# Recognition of a SnoaL-like domain by a helical minibinder

A phenylalanine, set among charged side chains on a helix, marked the binding site on this SnoaL-like domain-containing protein from Gammaproteobacteria. A 94-residue minibinder lay across that helix and a nearby strand. All structures and binding outcomes described here were computed, not measured.

Target sequence: MKKLIMICCVFSAVSCTVNNEDDLNKFEIQKLYRLYVNDFIANDFESIASYFDTPVELKSFNDIAETNEDVIRFFKDFKANIQEGYAYSVIDYISVTNINDDTYLLCADYSRFDNNDKLLFEGRTHYVYINTSDGWKINSLEPKDRSTDVPCVLK

Starting binder: NNPNYDFEAMSLEEIEEAFEEAMEKGPESALQFFIQLAIKIQEEPDLDRMEKSAELALELLDRVPPEDLDPTLRAFMRESFEDNLRYARRKLAQ

This is the structural model for those sequences.
Amino acid sequence: MKKLIMICCVFSAVSCTVNNEDDLNKFEIQKLYRLYVNDFIANDFESIASYFDTPVELKSFNDIAETNEDVIRFFKDFKANIQEGYAYSVIDYISVTNINDDTYLLCADYSRFDNNDKLLFEGRTHYVYINTSDGWKINSLEPKDRSTDVPCVLK
Amino acid sequence: NNPNYDFEAMSLEEIEEAFEEAMEKGPESALQFFIQLAIKIQEEPDLDRMEKSAELALELLDRVPPEDLDPTLRAFMRESFEDNLRYARRKLAQ
């Protein structure tokens, strides 16, 4: 009796922790995004590609990256043409919104700096994260105009 | 089960009290506290409150024993709170 109750309670406890699954997903997605930002800063293009589920939609570039090599090429080109003097990024705000069981929208506001901590650019990007067999992955990327679009966090 | 914190409605003192209660319950409760705190600070629209909350979060994180939080998660949370603090201080100084 007690052993059966303990087994049922453990299984029920696991089911009860599913009530916080949204928080766990939001936290995991934020962690993956920060790792992606760190690899973007470091020009680790192979690690960058690992955060994406291909084919991935690159909306503001009117393009689809069909393979990991396409993602690598995209980010190499993007970094080659980034703001002159770029050294690092800071994440200013993140919001993560559940769309459905397998999909979250991450909105990030970020700032880019040179080696003298001079502000070079203030950006906003929307990322769609989908749940895959390999974990959460980016399936869509769309830069936004941070000066005119709805902020990631409303005041 | 894990409590749902309403950090945006809580004073800094209430946040610290919630941390102490979570630590008393054990490492899993403390982790859930920091997960929710990290999410809410990232979304905080009031820069003064973001600064003060990030400062508190860093102090509280330092009070967690090394064995009670995975080192990779600790480093990630520290980086997140430090970015929040840096951003808030920069904007408030303008």

Binder helices 2 and 4 converged on that phenylalanine, target Phe27, while helix 4 formed salt bridges with target Arg34, Asp92 and Glu122. Every substitution was in the binder, and each variant was compared with the baseline, the best design up to that point.

## Ile35 to Tyr, Pro45 to Leu, Ser80 to Asp

Ile35 had rested against target Asp23 and Phe27, and loop residue Pro45 against target Val153 and Lys155; Ser80 had hydrogen-bonded to target Arg34. The substitutions were predicted to destabilize the complex greatly. No reliable pose emerged, though the larger tyrosine may have crowded Phe27.

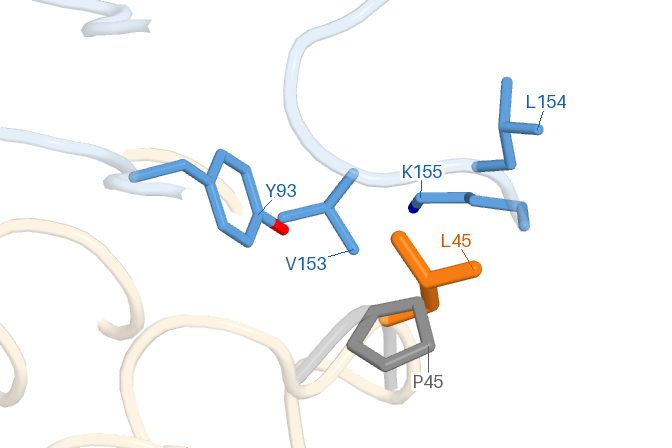
Pro45 to Leu overlaid on the baseline pose near target Val153 and Lys155, with the old side chain gray, the new orange and target residues blue. The close-ups each come from a single predicted structure, whose polar contacts are dashed; only those that persist from model to model count as bonds in the text.

## Asn1 to Thr, Leu47 to Gln, Ser80 to Ala, Arg90 to Val

Asn1 and Leu47 had only grazed the target, whereas Ser80 bonded to its Arg34 and Arg90 engaged its Asp92, Ser111 and Phe113. For predicted binding, the combination was very harmful. The binder could not be placed confidently, perhaps because alanine and valine could not sustain those polar interactions.

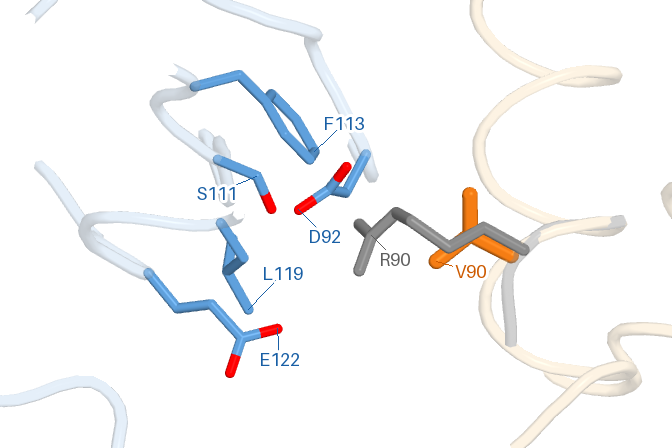
Arg90 to Val overlaid on the baseline pose near target Asp92, Ser111 and Phe113.

## Gln42 to Asn, Glu43 to Ile, Leu73 to Met

Gln42 had contacted target Ile94, Glu43 had skimmed the same strand, and Leu73 had met target Phe27. Incorporating these substitutions was expected to reduce affinity sharply. Without a dependable pose, the cause remained unclear.

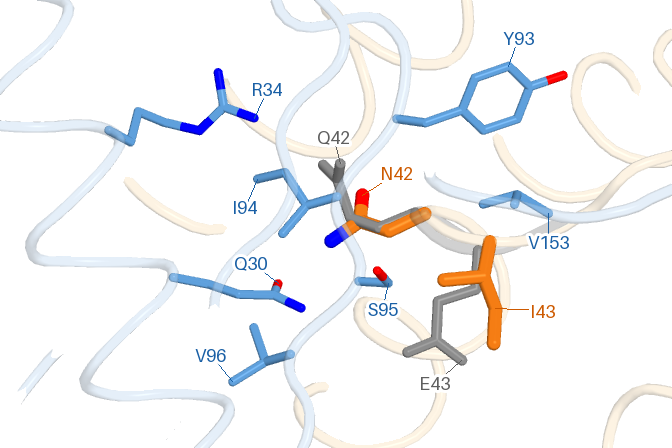
Gln42 to Asn and Glu43 to Ile overlaid on the baseline pose near target Ile94.

## Thr72 to Phe

Thr72, in helix 4, had made no lasting target contact. Its replacement strongly destabilized the modelled complex. The new ring found no steady partner either. Glu43 gained a backbone hydrogen bond to target Tyr93, but Tyr87 left that residue and Pro45 lost its contacts, suggesting an indirect penalty.

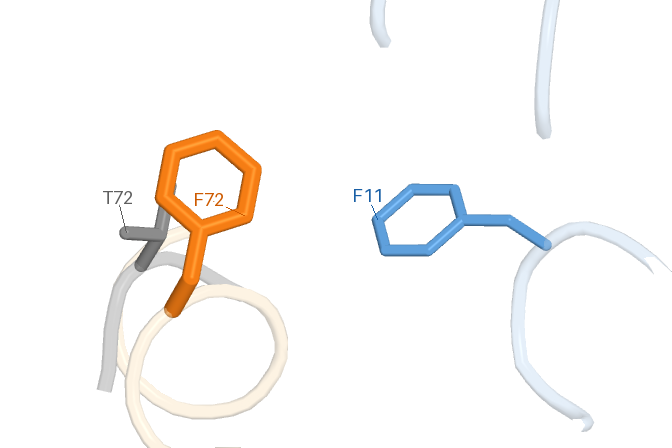
Thr72 to Phe, shown with target Phe11.

## Asn2 to Asp, Ile39 to Gln, Glu79 to Asp, Asp83 to Pro

Asn2 had brushed target Asn20, Ile39 had lain against target Asp23, and Glu79 and Asp83 had both engaged target Arg34. For computed binding, the set was severely detrimental. No trustworthy pose resulted. Proline could not preserve the salt bridge of Asp83 and may also have distorted helix 4.

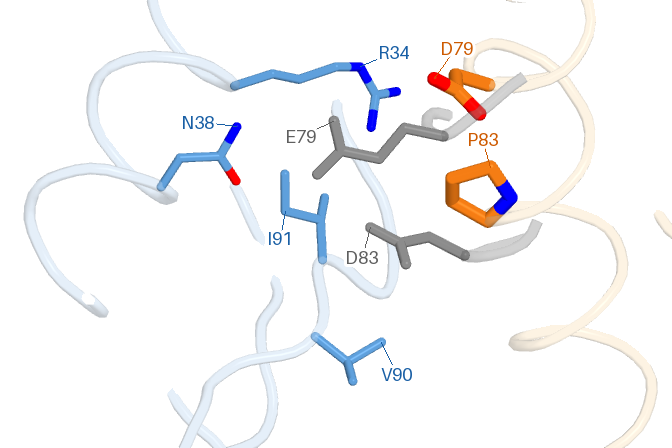
Asp83 to Pro and Glu79 to Asp near target Arg34 and Asn38.

## Asn1 to Met, Met77 to Leu, Ser80 to Ala, Tyr87 to Lys

Asn1 had scarcely reached the target; Met77 had touched its Phe27, Ser80 its Arg34, and Tyr87 its Asp92 and Tyr93. Introducing these changes was predicted to lower affinity greatly. The pose was uncertain, possibly because several contacts along helix 4 were disturbed together.

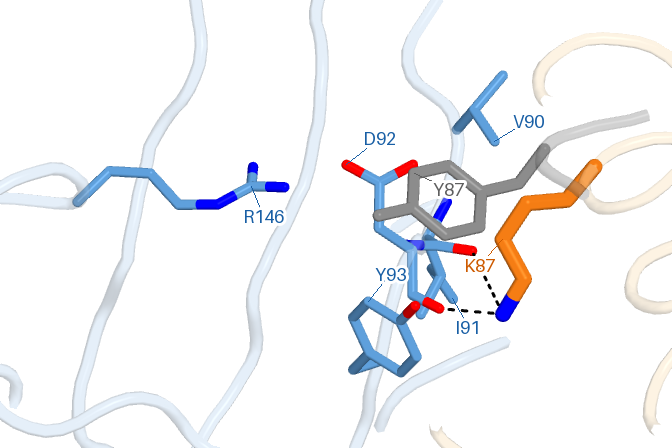
Tyr87 to Lys near target Asp92 and Tyr93.

## Gln32 to Asn, Thr72 to Phe, Lys91 to Gln

Gln32 had grazed target Leu24, Thr72 had lacked a partner, and Lys91 had formed a salt bridge with target Glu122. The substitutions greatly stabilized the predicted complex, and this variant became the baseline.

The binder shifted, and Phe72 settled against target Leu35. Asn32 lightly touched target Thr17 through Asn19, a loop where Asn2 gained hydrogen bonds and Ile35 gained packing. The Glu122 bridge disappeared, as did packing by Pro45 and Met50. Since Phe72 alone had been unfavorable, its hydrophobic contact apparently depended on the accompanying changes.

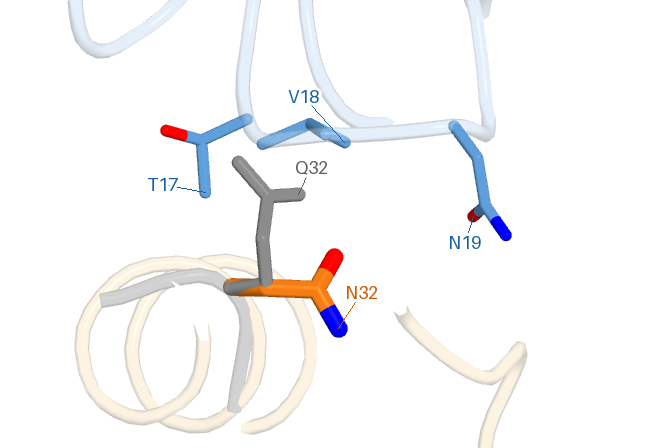
Gln32 to Asn near target Thr17, Val18 and Asn19, with the old binder overlaid on the new pose.

## Ile35 to Met, Lys40 to Tyr, Glu44 to Gln, Tyr87 to Lys

Ile35 had nestled among target Val14, Val18 and Phe27, and Tyr87 against target Tyr93; Lys40 and Glu44 had made little or no contact. For modelled binding, the changes were very damaging. No clear pose formed, perhaps reflecting poorer packing at two separate patches.

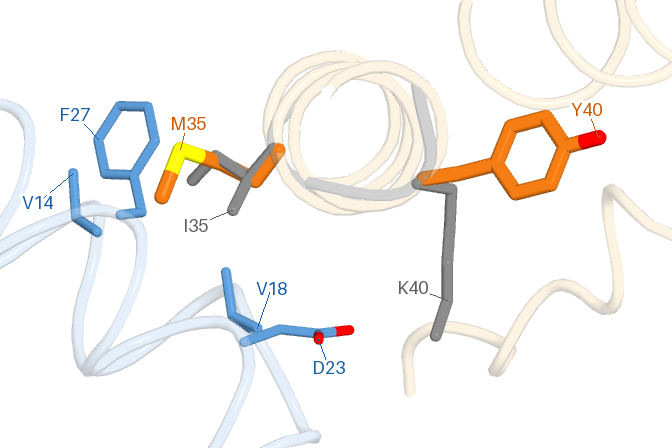
Ile35 to Met and Lys40 to Tyr overlaid on the baseline pose near target Asp23 and Phe27.

## Ile39 to Leu, Leu73 to Met, Tyr87 to Phe

Ile39 had touched target Asp23, Lys26 and Phe27; Leu73, target Val14 and Phe27; and Tyr87, target Tyr93. Incorporating these conservative substitutions was expected to reduce affinity steeply. Leu39 lost Phe27, Met73 and Leu31 lost Val14, and Arg86 lost its hydrogen bond to target Ile91. Side-chain shape probably mattered beyond hydrophobicity alone.

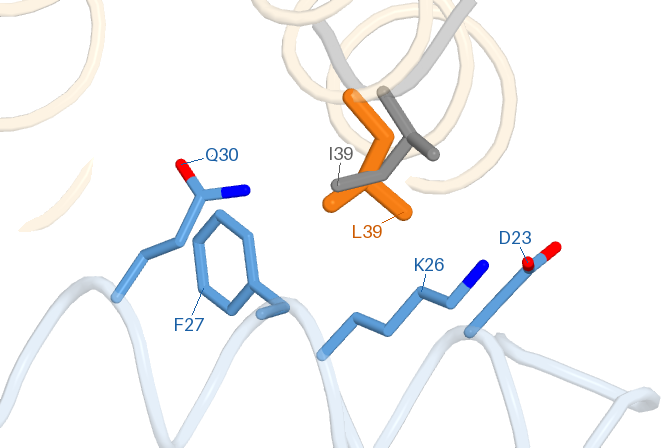
Ile39 to Leu near target Asp23, Lys26 and Phe27.

## Phe76 to Ile

Phe76, in helix 4, had leaned on target Lys31 and Arg34. The substitution stabilized the computed complex and was carried forward. Isoleucine kept both contacts and added target Phe27, while Ser80 gained a hydrogen bond to target Gln30 and Ile35 left target Val18. The smaller, branched side chain plausibly let the helices fit more closely.

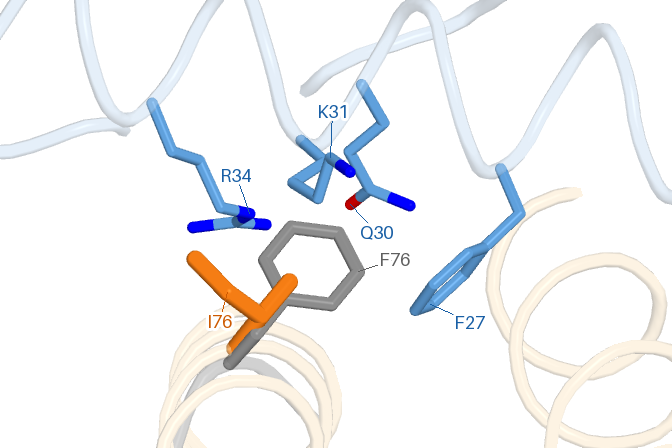
Phe76 to Ile near target Phe27, Lys31 and Arg34.

## Asn4 to Leu, Ile39 to His, Met50 to Tyr, Arg90 to Lys

Asn4 and Met50 had made marginal contacts, Ile39 had covered target Asp23, Lys26 and Phe27, and Arg90 had paired with target Asp92. For predicted binding, this set was highly unfavorable. No convincing pose was found; the polar histidine ring may have fitted poorly in place of isoleucine.

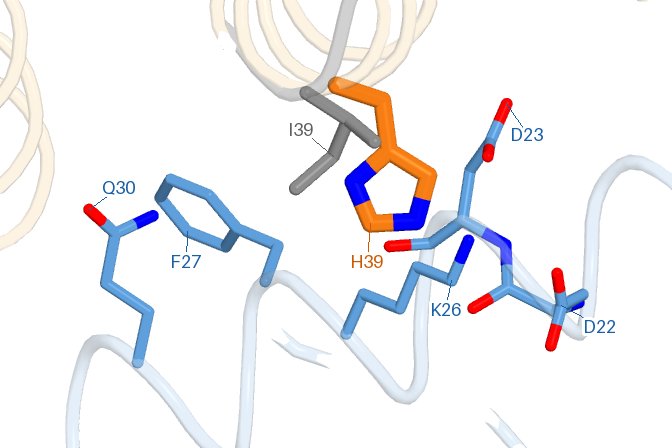
Ile39 to His overlaid on the baseline pose near target Lys26 and Phe27.

## Asn4 to Val, Ala38 to Glu, Glu43 to Arg

Asn4 had skimmed target Asn19, Ala38 had brushed target Phe27, and Glu43 had formed a salt bridge with target Lys26. Making these substitutions sharply reduced predicted affinity. Although Glu38 hydrogen-bonded to target Gln30, Arg43 placed a positive charge beside Lys26, and Ile39 lost Phe27. Repulsion and lost packing likely outweighed the new bond.

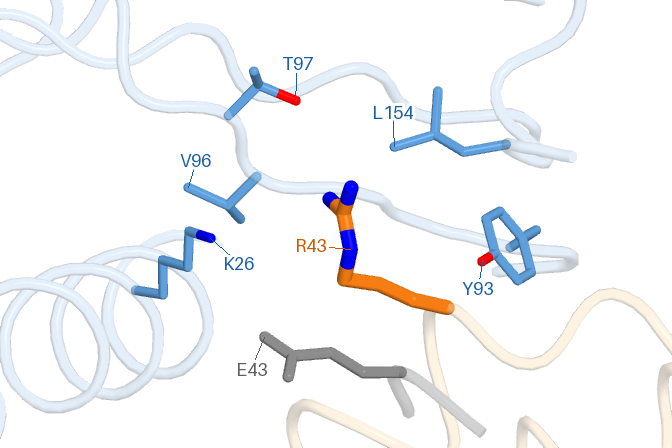
Glu43 to Arg near target Lys26 and Tyr93.

## Gln42 to Met, Glu43 to Pro, Arg86 to Lys

Gln42 had hydrogen-bonded to target Gln30 and Tyr93, Glu43 had paired with target Lys26, and Arg86 had bonded to the backbone of target Ile91. The changes were predicted to destabilize the complex. The binder moved and all those bonds vanished. New contacts, including Met42 with target Val153 and Asp83 with Ile91, seemingly compensated only partly.

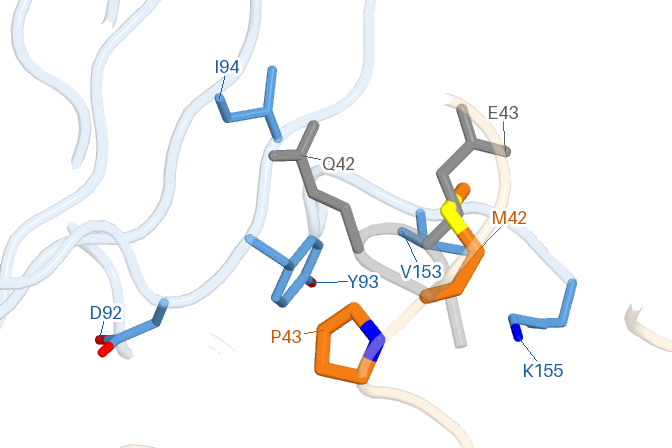
Gln42 to Met and Glu43 to Pro near target Tyr93 and Val153, with the old binder overlaid on the new pose.

## Pro3 to Gly, Asp48 to Glu, Ser53 to Lys, Met77 to Phe

Of these residues, only Met77 had steadily contacted the target, at Phe27. For modelled binding, the combination was beneficial, and it became the baseline. Phe77 retained that contact, and Tyr87 gained one with target Val153. Packing between aromatic rings was a plausible cause, although no variant isolated it.

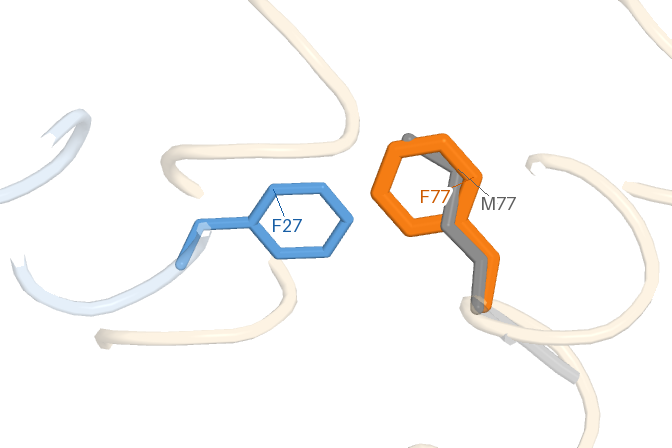
Met77 to Phe beside target Phe27, with the old binder overlaid on the new pose.

## Gln36 to Thr

Gln36, in helix 2, had hydrogen-bonded to target Asn20. Incorporating threonine was expected to leave affinity essentially unaltered, and the baseline stood. The shorter side chain merely grazed target Asn20 and Asp23, suggesting that this bond to a loop contributed little.

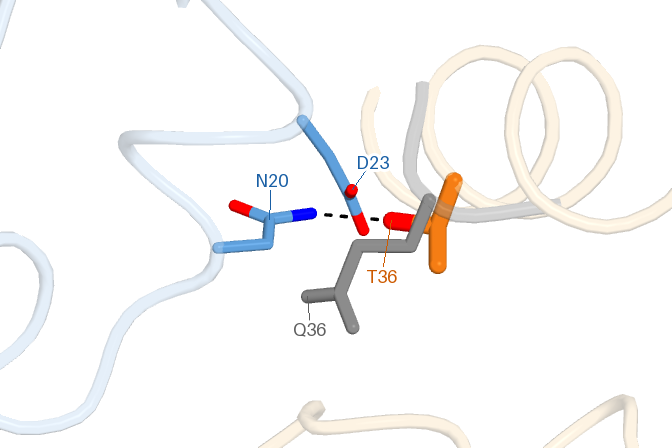
Gln36 to Thr near target Asn20 and Asp23.

## Ile35 to Glu, Ile39 to Leu, Phe72 to Leu

Ile35 had contacted target Leu24 and Phe27; Ile39, target Asp23, Lys26 and Phe27; and Phe72, target Lys31 and Leu35. The substitutions greatly destabilized the predicted complex. In a shifted pose, Leu39 kept its partners, but Glu35 lost Leu24, Leu72 lost Lys31, and Gln36, Lys40 and Gln42 lost polar interactions. A carboxylate in a hydrophobic patch was probably costly.

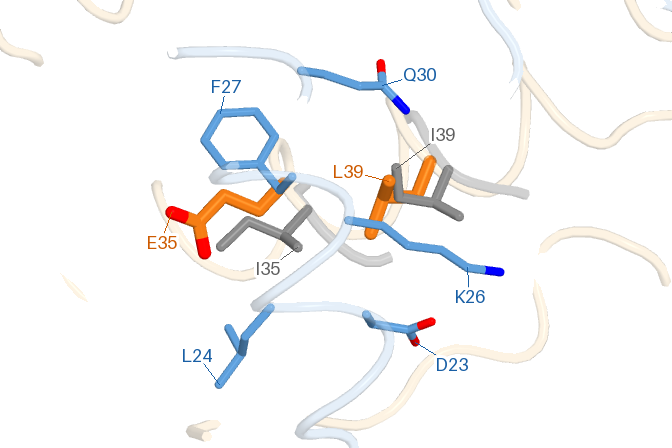
Ile39 to Leu and Ile35 to Glu near target Leu24 and Phe27.

## What the predictions favored

The best design, predicted to bind far better than the start, combined Pro3 to Gly, Gln32 to Asn, Asp48 to Glu, Ser53 to Lys, Thr72 to Phe, Phe76 to Ile, Met77 to Phe and Lys91 to Gln.

Final binder: NNGNYDFEAMSLEEIEEAFEEAMEKGPESALNFFIQLAIKIQEEPDLERMEKKAELALELLDRVPPEDLDPFLRAIFRESFEDNLRYARRQLAQ

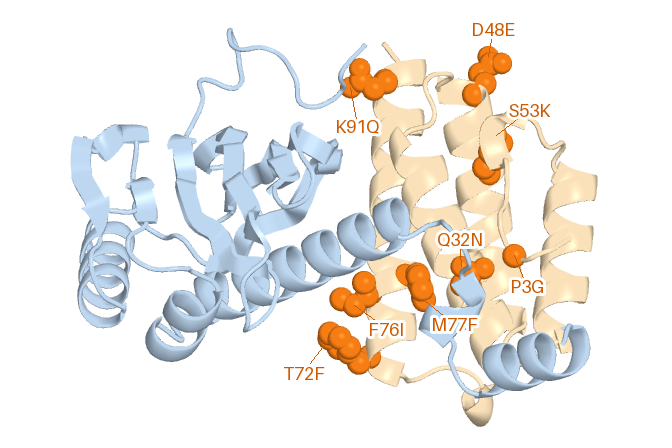
The final complex, with the target pale blue, the binder pale orange and substituted side chains as orange spheres.

The predictions favored surrounding target Phe27 with hydrophobic side chains: branched isoleucines at binder positions 35, 39 and 76, and phenylalanine at 77. Phe72 extended this surface to target Lys31 and Leu35, but was favorable only when introduced with Asn32 and Gln91.

Complementary polar groups bordered that center. Lys40 paired with target Asp23, Glu43 with target Lys26, and Glu79 and Asp83 with target Arg34. Gln42 and Ser80 hydrogen-bonded to target Gln30, while Gln42, Arg86 and aromatic Tyr87 held the target strand.

The predictions disfavored variants that replaced Ile35 or Ile39, put positive charge beside target Lys26, or introduced proline into an interface helix. Because those changes always came with others, the individual cost of each remained an inference.